# Tuning an antibody Fv against a Streptomyces UBP-type domain-containing protein

Target: MTSPHGIDPAVPPSGTGCVECDAGGGWWFHLRRCAQCGHIGCCDDSPGKHATAHARDSGHPVIRSFEPGEAWFYDYETSEGYASGPPLAPPESHPVDQPTPGPAGRVPADWADRLG

Starting Fv, with heavy chain (HC) and light chain (LC) each numbered sequentially: VH: DVQLQESGPSLVKPSQTLSLTCSVTGDSITDNSWSWIRKFPGNRLEYMGYVSPSGMIFYNPSLKSRISITRDTSKNQYYLDLNSVTTEDTATYYCANGHGKYWGQGTLVTVSA VL: DIVLTQSPATLSVTPGNSVSLSCRASQSVRQFLHWYQQKSHESPRLLIKYASYRVSGIPSRFRGRGRGTRFRLSINSVETEDFGMYFCQQVLTPNQTFGGGTKLEIK

The two are predicted to dock like this:
């Protein structure tokens, strides 16, 4: 069933895009996966910062990167990152051909200037 | 305009803790990511870590046992502590925003007996 | 760690000529690579972000290209102010890394 604190390996991700951005018409830079409930939210560099908001609102402390080729986890409770962790239910990432930033059609043309 | 300024000692003895402050003006510390980078003699740059707008912290794994990055939102500052320094930690230390657009002037820290 | 290898280590050029600097990553970083210039006694200056996006205020003679593991920074018609060090940086992973640099110097 559950393994380490805040991680439920059997729960699949909610989808391939940020839940709140898709509902509200926003856009994201990188995606993060809640390791406990599978919520997909946008990273702290994104306008909405929905992964952090989800961790705060749900009390679910652990995220995994949802970016292709990344396996790191972060624990908001301990402020510790981990290079790897237990495998989570597939898919491990959004599709490799999905645009970053995303989604197609909502990303402003000047997104690179907006990141900083 | 965003400006960053490093401050702290220029000389630290081996085994001590190196402590630096980055003062930020023109932006709130909670509105950006903030990082520490150092440049060794010989022009090698090393990314040390960052703190995100929400307070998420990442450290370079080679430094993880010795490094601490913190911030004080009321002073609009963030900090570097590097424990147990050796002469190999001699470098110019920079603070920068996480996207690399704004950098401090850099401060040379020499670790010497 | 993702290792970035820059070549050549030193590039000597006469002002007015064009050059191309190479950065190779040990694994794909997609488009998540930045280029910096650092002149003596100055802080790094961001030139290109995300492989090809020139930062506002950077002269158009600087151009970035590449994706995956192979990246280039081109400087058309090098000016005397362009001499200095150039670094690439991968920003795909939180454990960000820099290349070893290319020194651009006057011939």
């Amino acid at each position: 069933m559950t393994s380490p604190h805040g991680i439920d390996p059997a729960v699949p991700p909610s989808g391939t895009g940020c839940v709140e951005c898709d509902a509200g018409g926003g856009w994201w830079f990188h995606l993060r996966r809640c390791a406990q409930c599978g919520h997909i939210g946008c990273c702290d560099d994104s306008p909405g910062k929905h992964a952090t908001a989800h961790a705060r609102d749900s009390g679910h402390p652990v995220i995994r990167s949802f970016e292709p080729g990344e396996a790191w986890f972060y624990d908001y409770e301990t402020s510790e990152g981990y290079a790897s962790g237990p495998p989570l239910a597939p898919p491990e990432s959004h599709p490799v051909d999905q645009p970053t930033p995303g989604p197609a059609g909502r990303v402003p043309a000047d997104w690179a200037d907006r990141l900083g | 305009d965003v400006q960053l300024q490093e401050s702290g000692p220029s000389l630290v003895k081996p085994s001590q803790t190196l402590s630096l402050t980055c003062s930020v003006t023109g932006d709130s510390i909670t509105d950006n990511s903030w990082s520490w980078i150092r440049k060794f003699p010989g022009n090698r740059l090393e990314y040390m870590g960052y703190v995100s707008p929400s307070g998420m912290i990442f450290y370079n794994p080679s430094l993880k046992s010795r490094i601490s990055i913190t911030r004080d939102t009321s002073k609009n500052q963030y900090y570097l502590d590097l424990n147990s320094v050796t002469t190999e930690d001699t470098a110019t230390y920079y603070c920068a925003n996480g996207h690399g657009k704004y950098w401090g002037q850099g401060t040379l820290v020499t670790v010497s007996a | 760690d993702i290792v970035l290898t820059q070549s050549p280590a030193t590039l000597s050029v006469t002002p007015g000529n064009s050059v191309s600097l190479s950065c190779r990553a040990s694994q794909s970083v997609r488009q998540f690579l930045h280029w910096y210039q650092q002149k003596s006694h100055e802080s790094p200056r961001l030139l290109i972000k995300y492989a090809s996006y020139r930062v506002s205020g950077i002269p158009s003679r600087f151009r970035g290209r590449g994706r995956g593991t192979r990246f280039r920074l081109s400087i058309n018609s090098v000016e005397t102010e362009d001499f200095g060090m150039y670094f690439c940086q991968q920003v795909l992973t939180p454990n960000q890394t820099f290349g070893g640099g290319t020194k651009l110097e006057i011939k």

Every structure and change in binding here is a prediction, not a measurement.

## Design 1: HC S to D at position 54, HC H to R at 99, LC P to L at 94

Do these mutations compromise predicted binding relative to the baseline, the best design so far?

Result: Yes, severely, and no reliable pose emerges. In the baseline, HC S54 hydrogen-bonds to target D44 and T52, HC H99 bonds to target D45 and the L115 backbone, and LC P94 rests against target W72. Aspartate may repel D44, but no mutation is isolated.

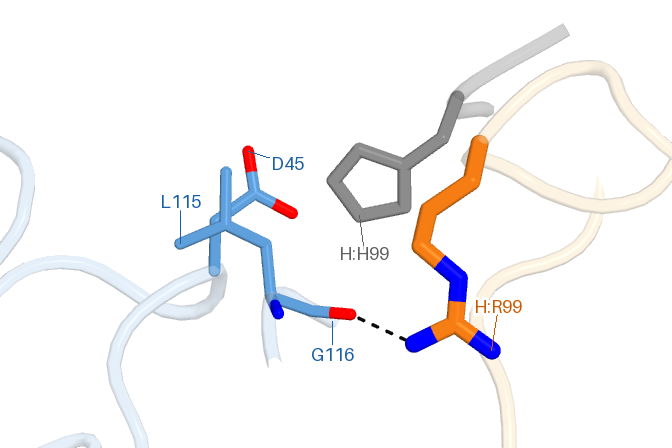
HC H to R at position 99 with target D45, L115 and G116; close-ups show old side chains gray, new ones orange and the target blue. Throughout, dashed lines are the polar contacts of just the one model drawn; the text goes by what most predictions agree on, which may be fewer bonds.

## Design 2: HC P to L at position 53, HC F to M at 58, LC F to Y at 32

How does predicted affinity change?

Result: It falls steeply, leaving the placement uncertain. Originally, HC P53 meets target K49, HC F58 meets target W72 and Y74, and LC F32 meets target F29 and T100. Any of these fits could be disturbed.

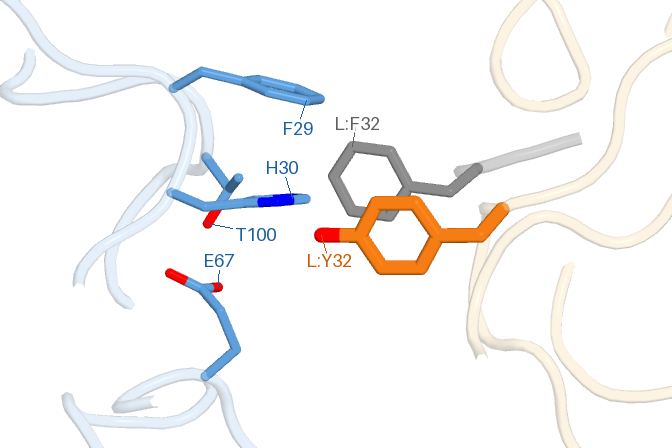
LC F to Y at position 32 with target F29, H30, E67 and T100.

## Design 3: HC M to F at position 56

With only this difference, would predicted binding remain the same?

Result: No, it would drop sharply, with no dependable pose. HC M56 nestles against target Y74 and Y76, where a rigid ring probably fits less well than flexible methionine.

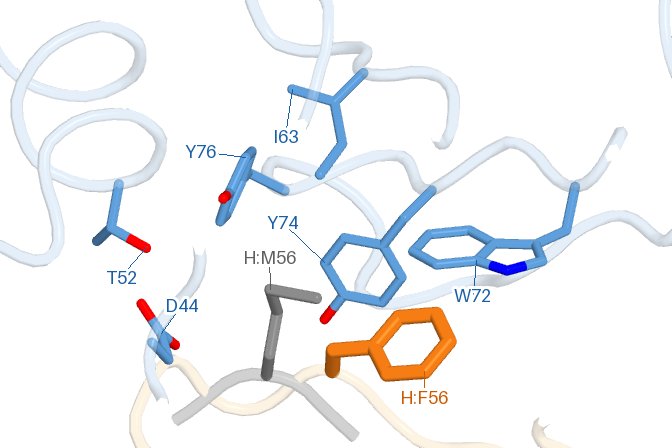
HC M to F at position 56 with target D44, T52, I63, W72, Y74 and Y76.

## Design 4: HC S to N at position 54

Does this mutation compromise predicted binding?

Result: Yes, it does. HC N54 bonds to target D44 through both backbone and side chain, but loses serine's hydrogen bond to target T52. A small hydroxyl seems better suited to bridging the two.

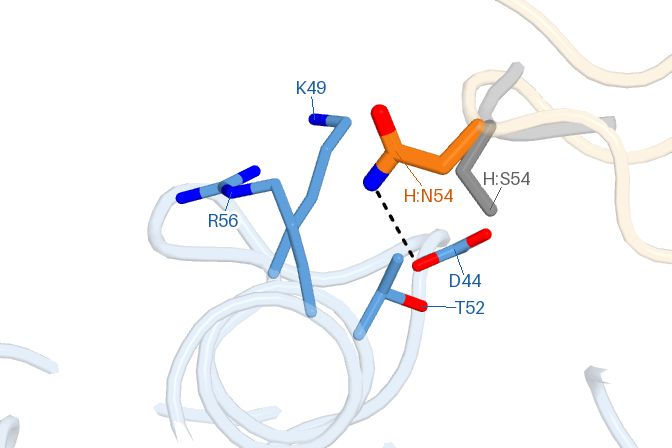
HC S to N at position 54 with target D44, K49, T52 and R56.

## Design 5: HC I to Q at position 57, HC H to I at 99, LC P to V at 94

What happens to predicted affinity?

Result: It plunges, and the model cannot place the Fv confidently. Isoleucine lacks the side-chain hydrogen bonding that HC H99 offers target D45. The changes at HC I57, whose backbone bonds to target Y74, and LC P94, beside target W72, may also matter.

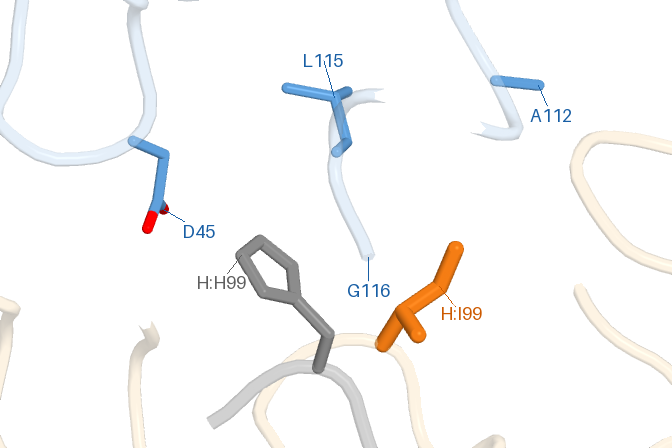
HC H to I at position 99 with target D45, A112, L115 and G116.

## Design 6: HC S to D at position 33, LC L to R at 92, LC P to L at 94

Would predicted binding stay the same with these mutations?

Result: No, it would decrease greatly, with no trustworthy pose. HC S33 grazes target D45, which an aspartate might repel. LC L92 only brushes target H30 and E70, while LC P94 contacts target W72. Their effects cannot be separated here.

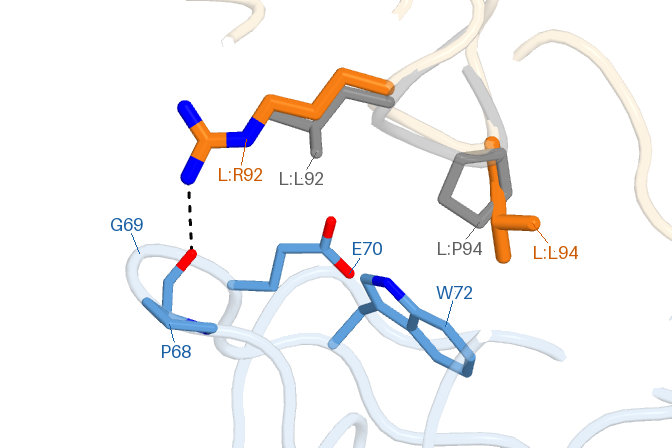
LC L to R at position 92 and P to L at 94, with target P68, G69, E70 and W72.

## Design 7: HC S to N at position 54, LC Y to S at 50, LC Y to F at 53

Is predicted binding compromised?

Result: Yes, heavily, and the pose is unresolved. HC N54 is already unfavorable alone. Serine also removes the LC Y50 ring that covers target F29, W111, A112 and L115, plausibly a costly loss. LC F53 lacks the hydroxyl that tyrosine offers target W111.

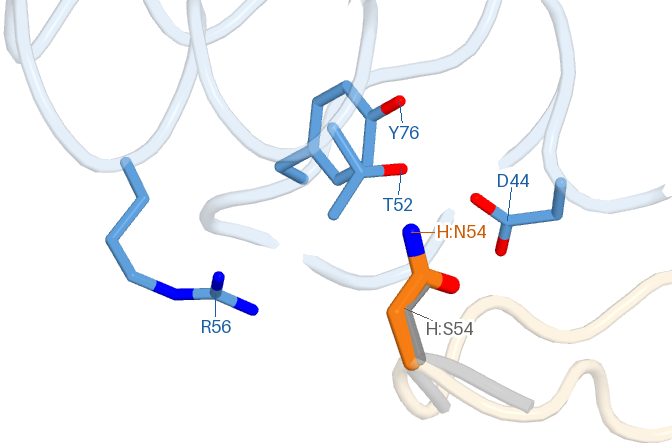
HC S to N at position 54, laid onto the baseline pose, with target D44, T52, R56 and Y76.

## Design 8: HC F to W at position 58, HC K to N at 101, LC F to H at 32

How does predicted affinity respond?

Result: It holds roughly steady, and the baseline stays. HC W58 keeps target W72 but exchanges Y74 for G81. HC N101 loosens lysine's contact with target G116. LC H32 trades packing against target F29 and T100 for a hydrogen bond to H30. New bonds from HC N32 and LC K49 to the target's G116 and L115 backbone, respectively, may offset the losses.

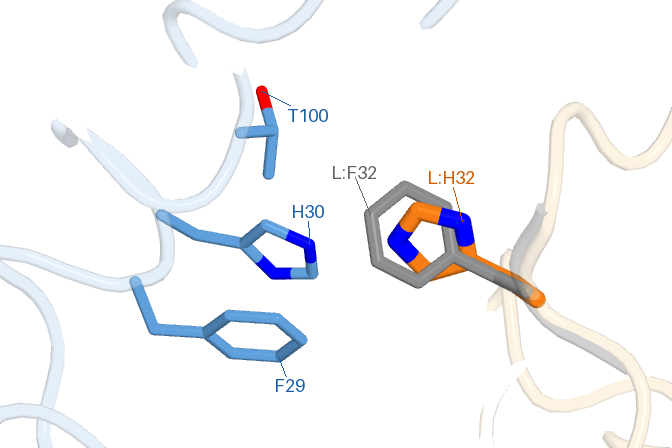
LC F to H at position 32 with target F29, H30 and T100.

## Design 9: HC M to W at position 56, HC I to F at 57, LC Y to I at 53

If only these changed, would predicted binding be the same?

Result: No, it would be far weaker, with no convincing pose. A ring at HC 56 may again crowd target Y74 and Y76. However, HC 57 also gains bulk near target Y74, and LC 53 loses its ring against target W111 and A112.

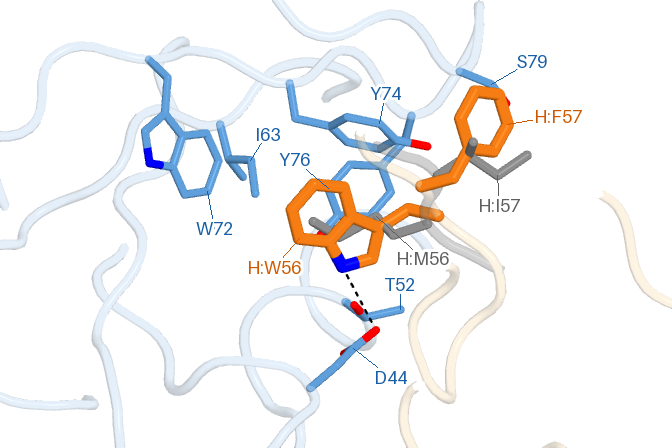
HC M to W at position 56 and I to F at 57, with target D44, T52, I63, W72, Y74, Y76 and S79.

## Design 10: HC S to T at position 52, HC I to L at 57

Does this pair compromise predicted binding?

Result: No, it improves it, and both mutations enter the baseline. HC T52 retains serine's hydrogen bond and packing with target D44, and HC L57 keeps the backbone bond to target Y74. These unchanged contacts do not explain the gain.

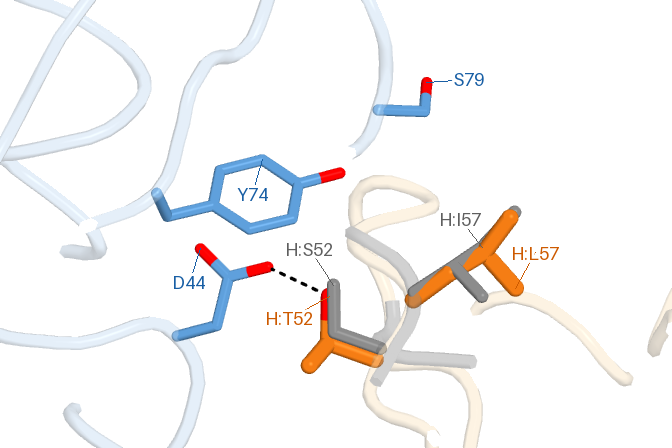
HC S to T at position 52 and I to L at 57, with target D44, Y74 and S79.

## Design 11: LC F to Y at position 32

What does this do to predicted affinity?

Result: It falls. LC Y32 keeps target F29 and bonds to H30, but leaves T100. Hydrogen bonds from LC R30 to target T100 and LC Y53 to target W111 also disappear, suggesting that the added hydroxyl unsettles its neighbors.

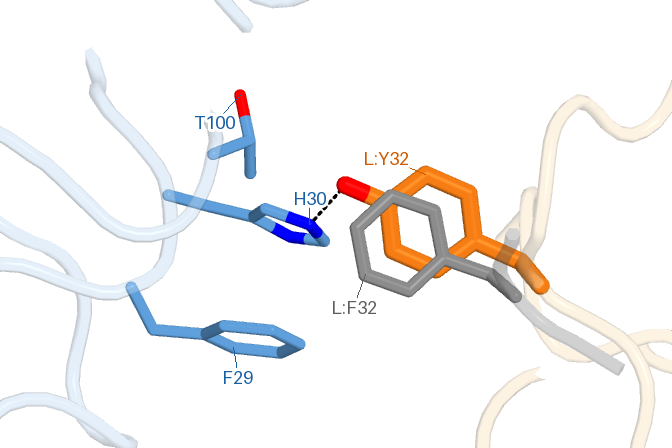
LC F to Y at position 32 with target F29, H30 and T100.

## Design 12: LC P to L at position 94

Would predicted binding remain the same with this mutation alone?

Result: No, it would decrease sharply. LC L94 still touches target W72, but HC F58 loses target Y74. Proline's rigidity may hold the loop in shape. This mutation could also account for much of the loss in designs 1 and 6.

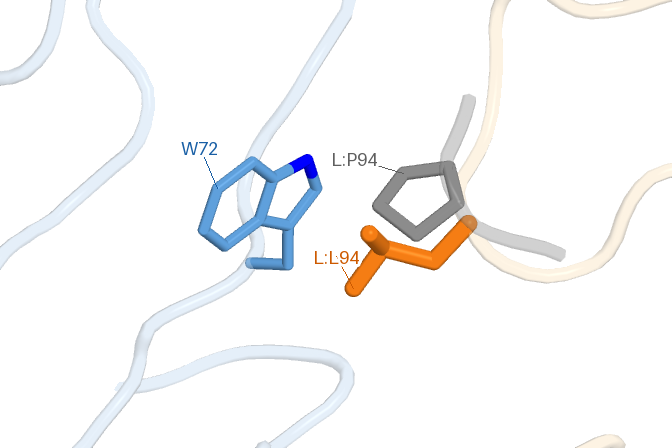
LC P to L at position 94 with target W72.

## Design 13: LC Q to M at position 31, LC Y to F at 53, LC L to N at 92

Do these mutations weaken predicted binding?

Result: No, they strengthen it, and all three carry forward. LC M31 swaps a hydrogen bond to the target T100 backbone for packing against W111. LC F53 gives up its bond to target W111 but still lies against W111 and A112. LC N92 remains peripheral, and LC R30 gains packing with target E67. Nonpolar cover may suit W111, though no mutation is isolated.

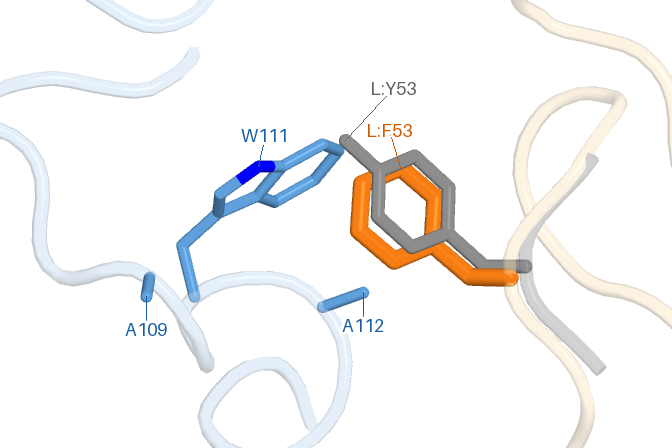
LC Y to F at position 53 with target A109, W111 and A112.

## Design 14: HC L to I at position 57

How does this reversal affect predicted affinity?

Result: It falls. HC I57 loses the backbone bond to target Y74, barely reaching that residue. Leucine probably contributes to design 10's gain, although isoleucine makes the same bond in the starting design, so the reason is unclear.

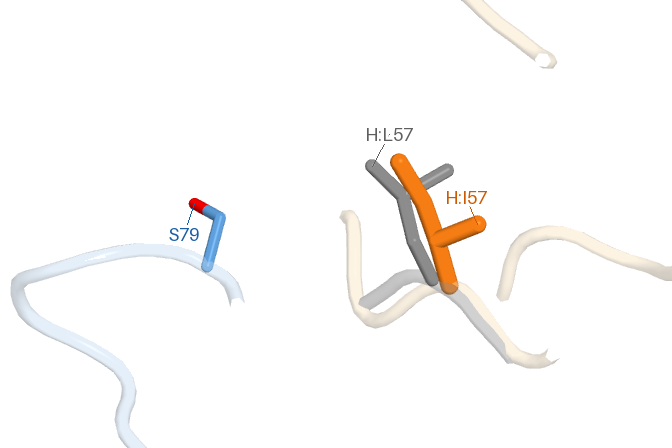
HC L to I at position 57 with target S79.

## Design 15: LC N to F at position 95

Would this difference leave predicted binding unchanged?

Result: No, it would increase greatly, making this the new baseline. LC N95 has no lasting target contact, whereas LC F95 presses against target W72, joining LC P94 and HC F58. The added aromatic packing likely drives the gain, even as LC R30 loses packing with target E67.

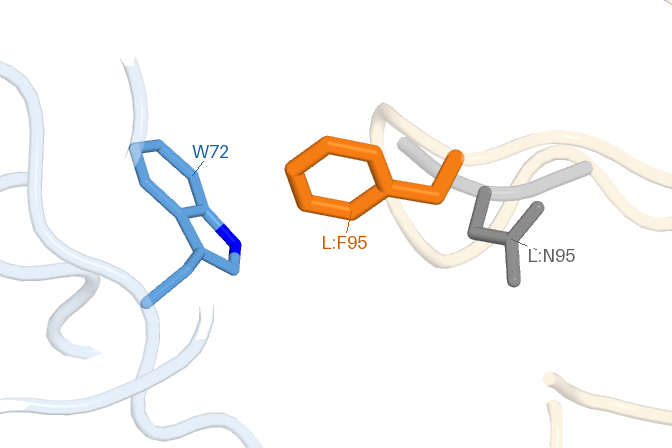
LC N to F at position 95 with target W72.

## Design 16: LC N to Y at position 92

Does this mutation compromise predicted binding?

Result: Yes, severely. Where asparagine skims target H30 and E70, LC Y92 bonds to the target P68 backbone and leans on E70. The added contacts do not explain the loss; the ring may strain the fit.

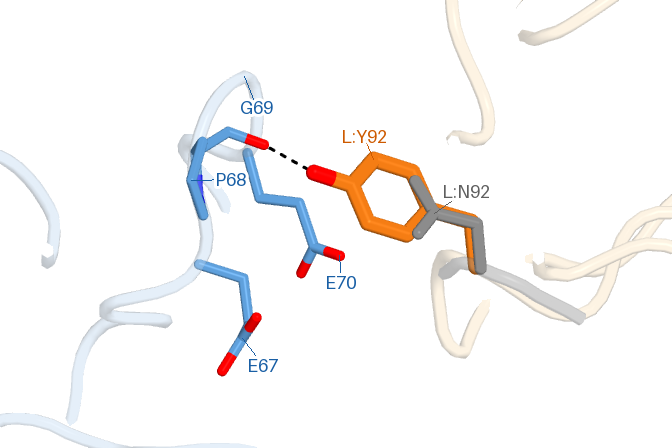
LC N to Y at position 92 with target E67, P68, G69 and E70.

## What this target wants from a binder

Design 15 is best overall, predicted to bind far better than the start. It carries HC T52 and L57, and LC M31, F53, N92 and F95.

Final sequence: VH: DVQLQESGPSLVKPSQTLSLTCSVTGDSITDNSWSWIRKFPGNRLEYMGYVTPSGMLFYNPSLKSRISITRDTSKNQYYLDLNSVTTEDTATYYCANGHGKYWGQGTLVTVSA VL: DIVLTQSPATLSVTPGNSVSLSCRASQSVRMFLHWYQQKSHESPRLLIKYASFRVSGIPSRFRGRGRGTRFRLSINSVETEDFGMYFCQQVNTPFQTFGGGTKLEIK

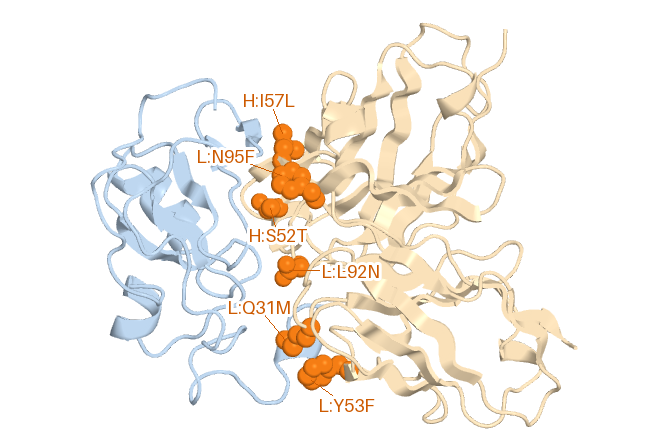
The final complex, target pale blue and binder pale orange, with side chains that differ from the start as orange spheres.

The predictions favor nonpolar packing around the target's aromatic residues. Target W72 takes HC F58, LC P94 and especially the added LC F95. Target W111 takes LC M31, Y50 and F53, target F29 takes LC F32 and Y50, and target Y74 and Y76 suit flexible HC M56, with leucine preferred at HC 57.

At polar sites, the favored design keeps small hydroxyls at HC 52 and 54 against target D44, HC H99 beside target D45 and L115, and a salt bridge from LC R30 to target E67.

The predictions argue against rings at HC 56, asparagine at HC 54, leucine at LC 94, and tyrosine at LC 32 or 92. An extra contact alone does not ensure better predicted binding.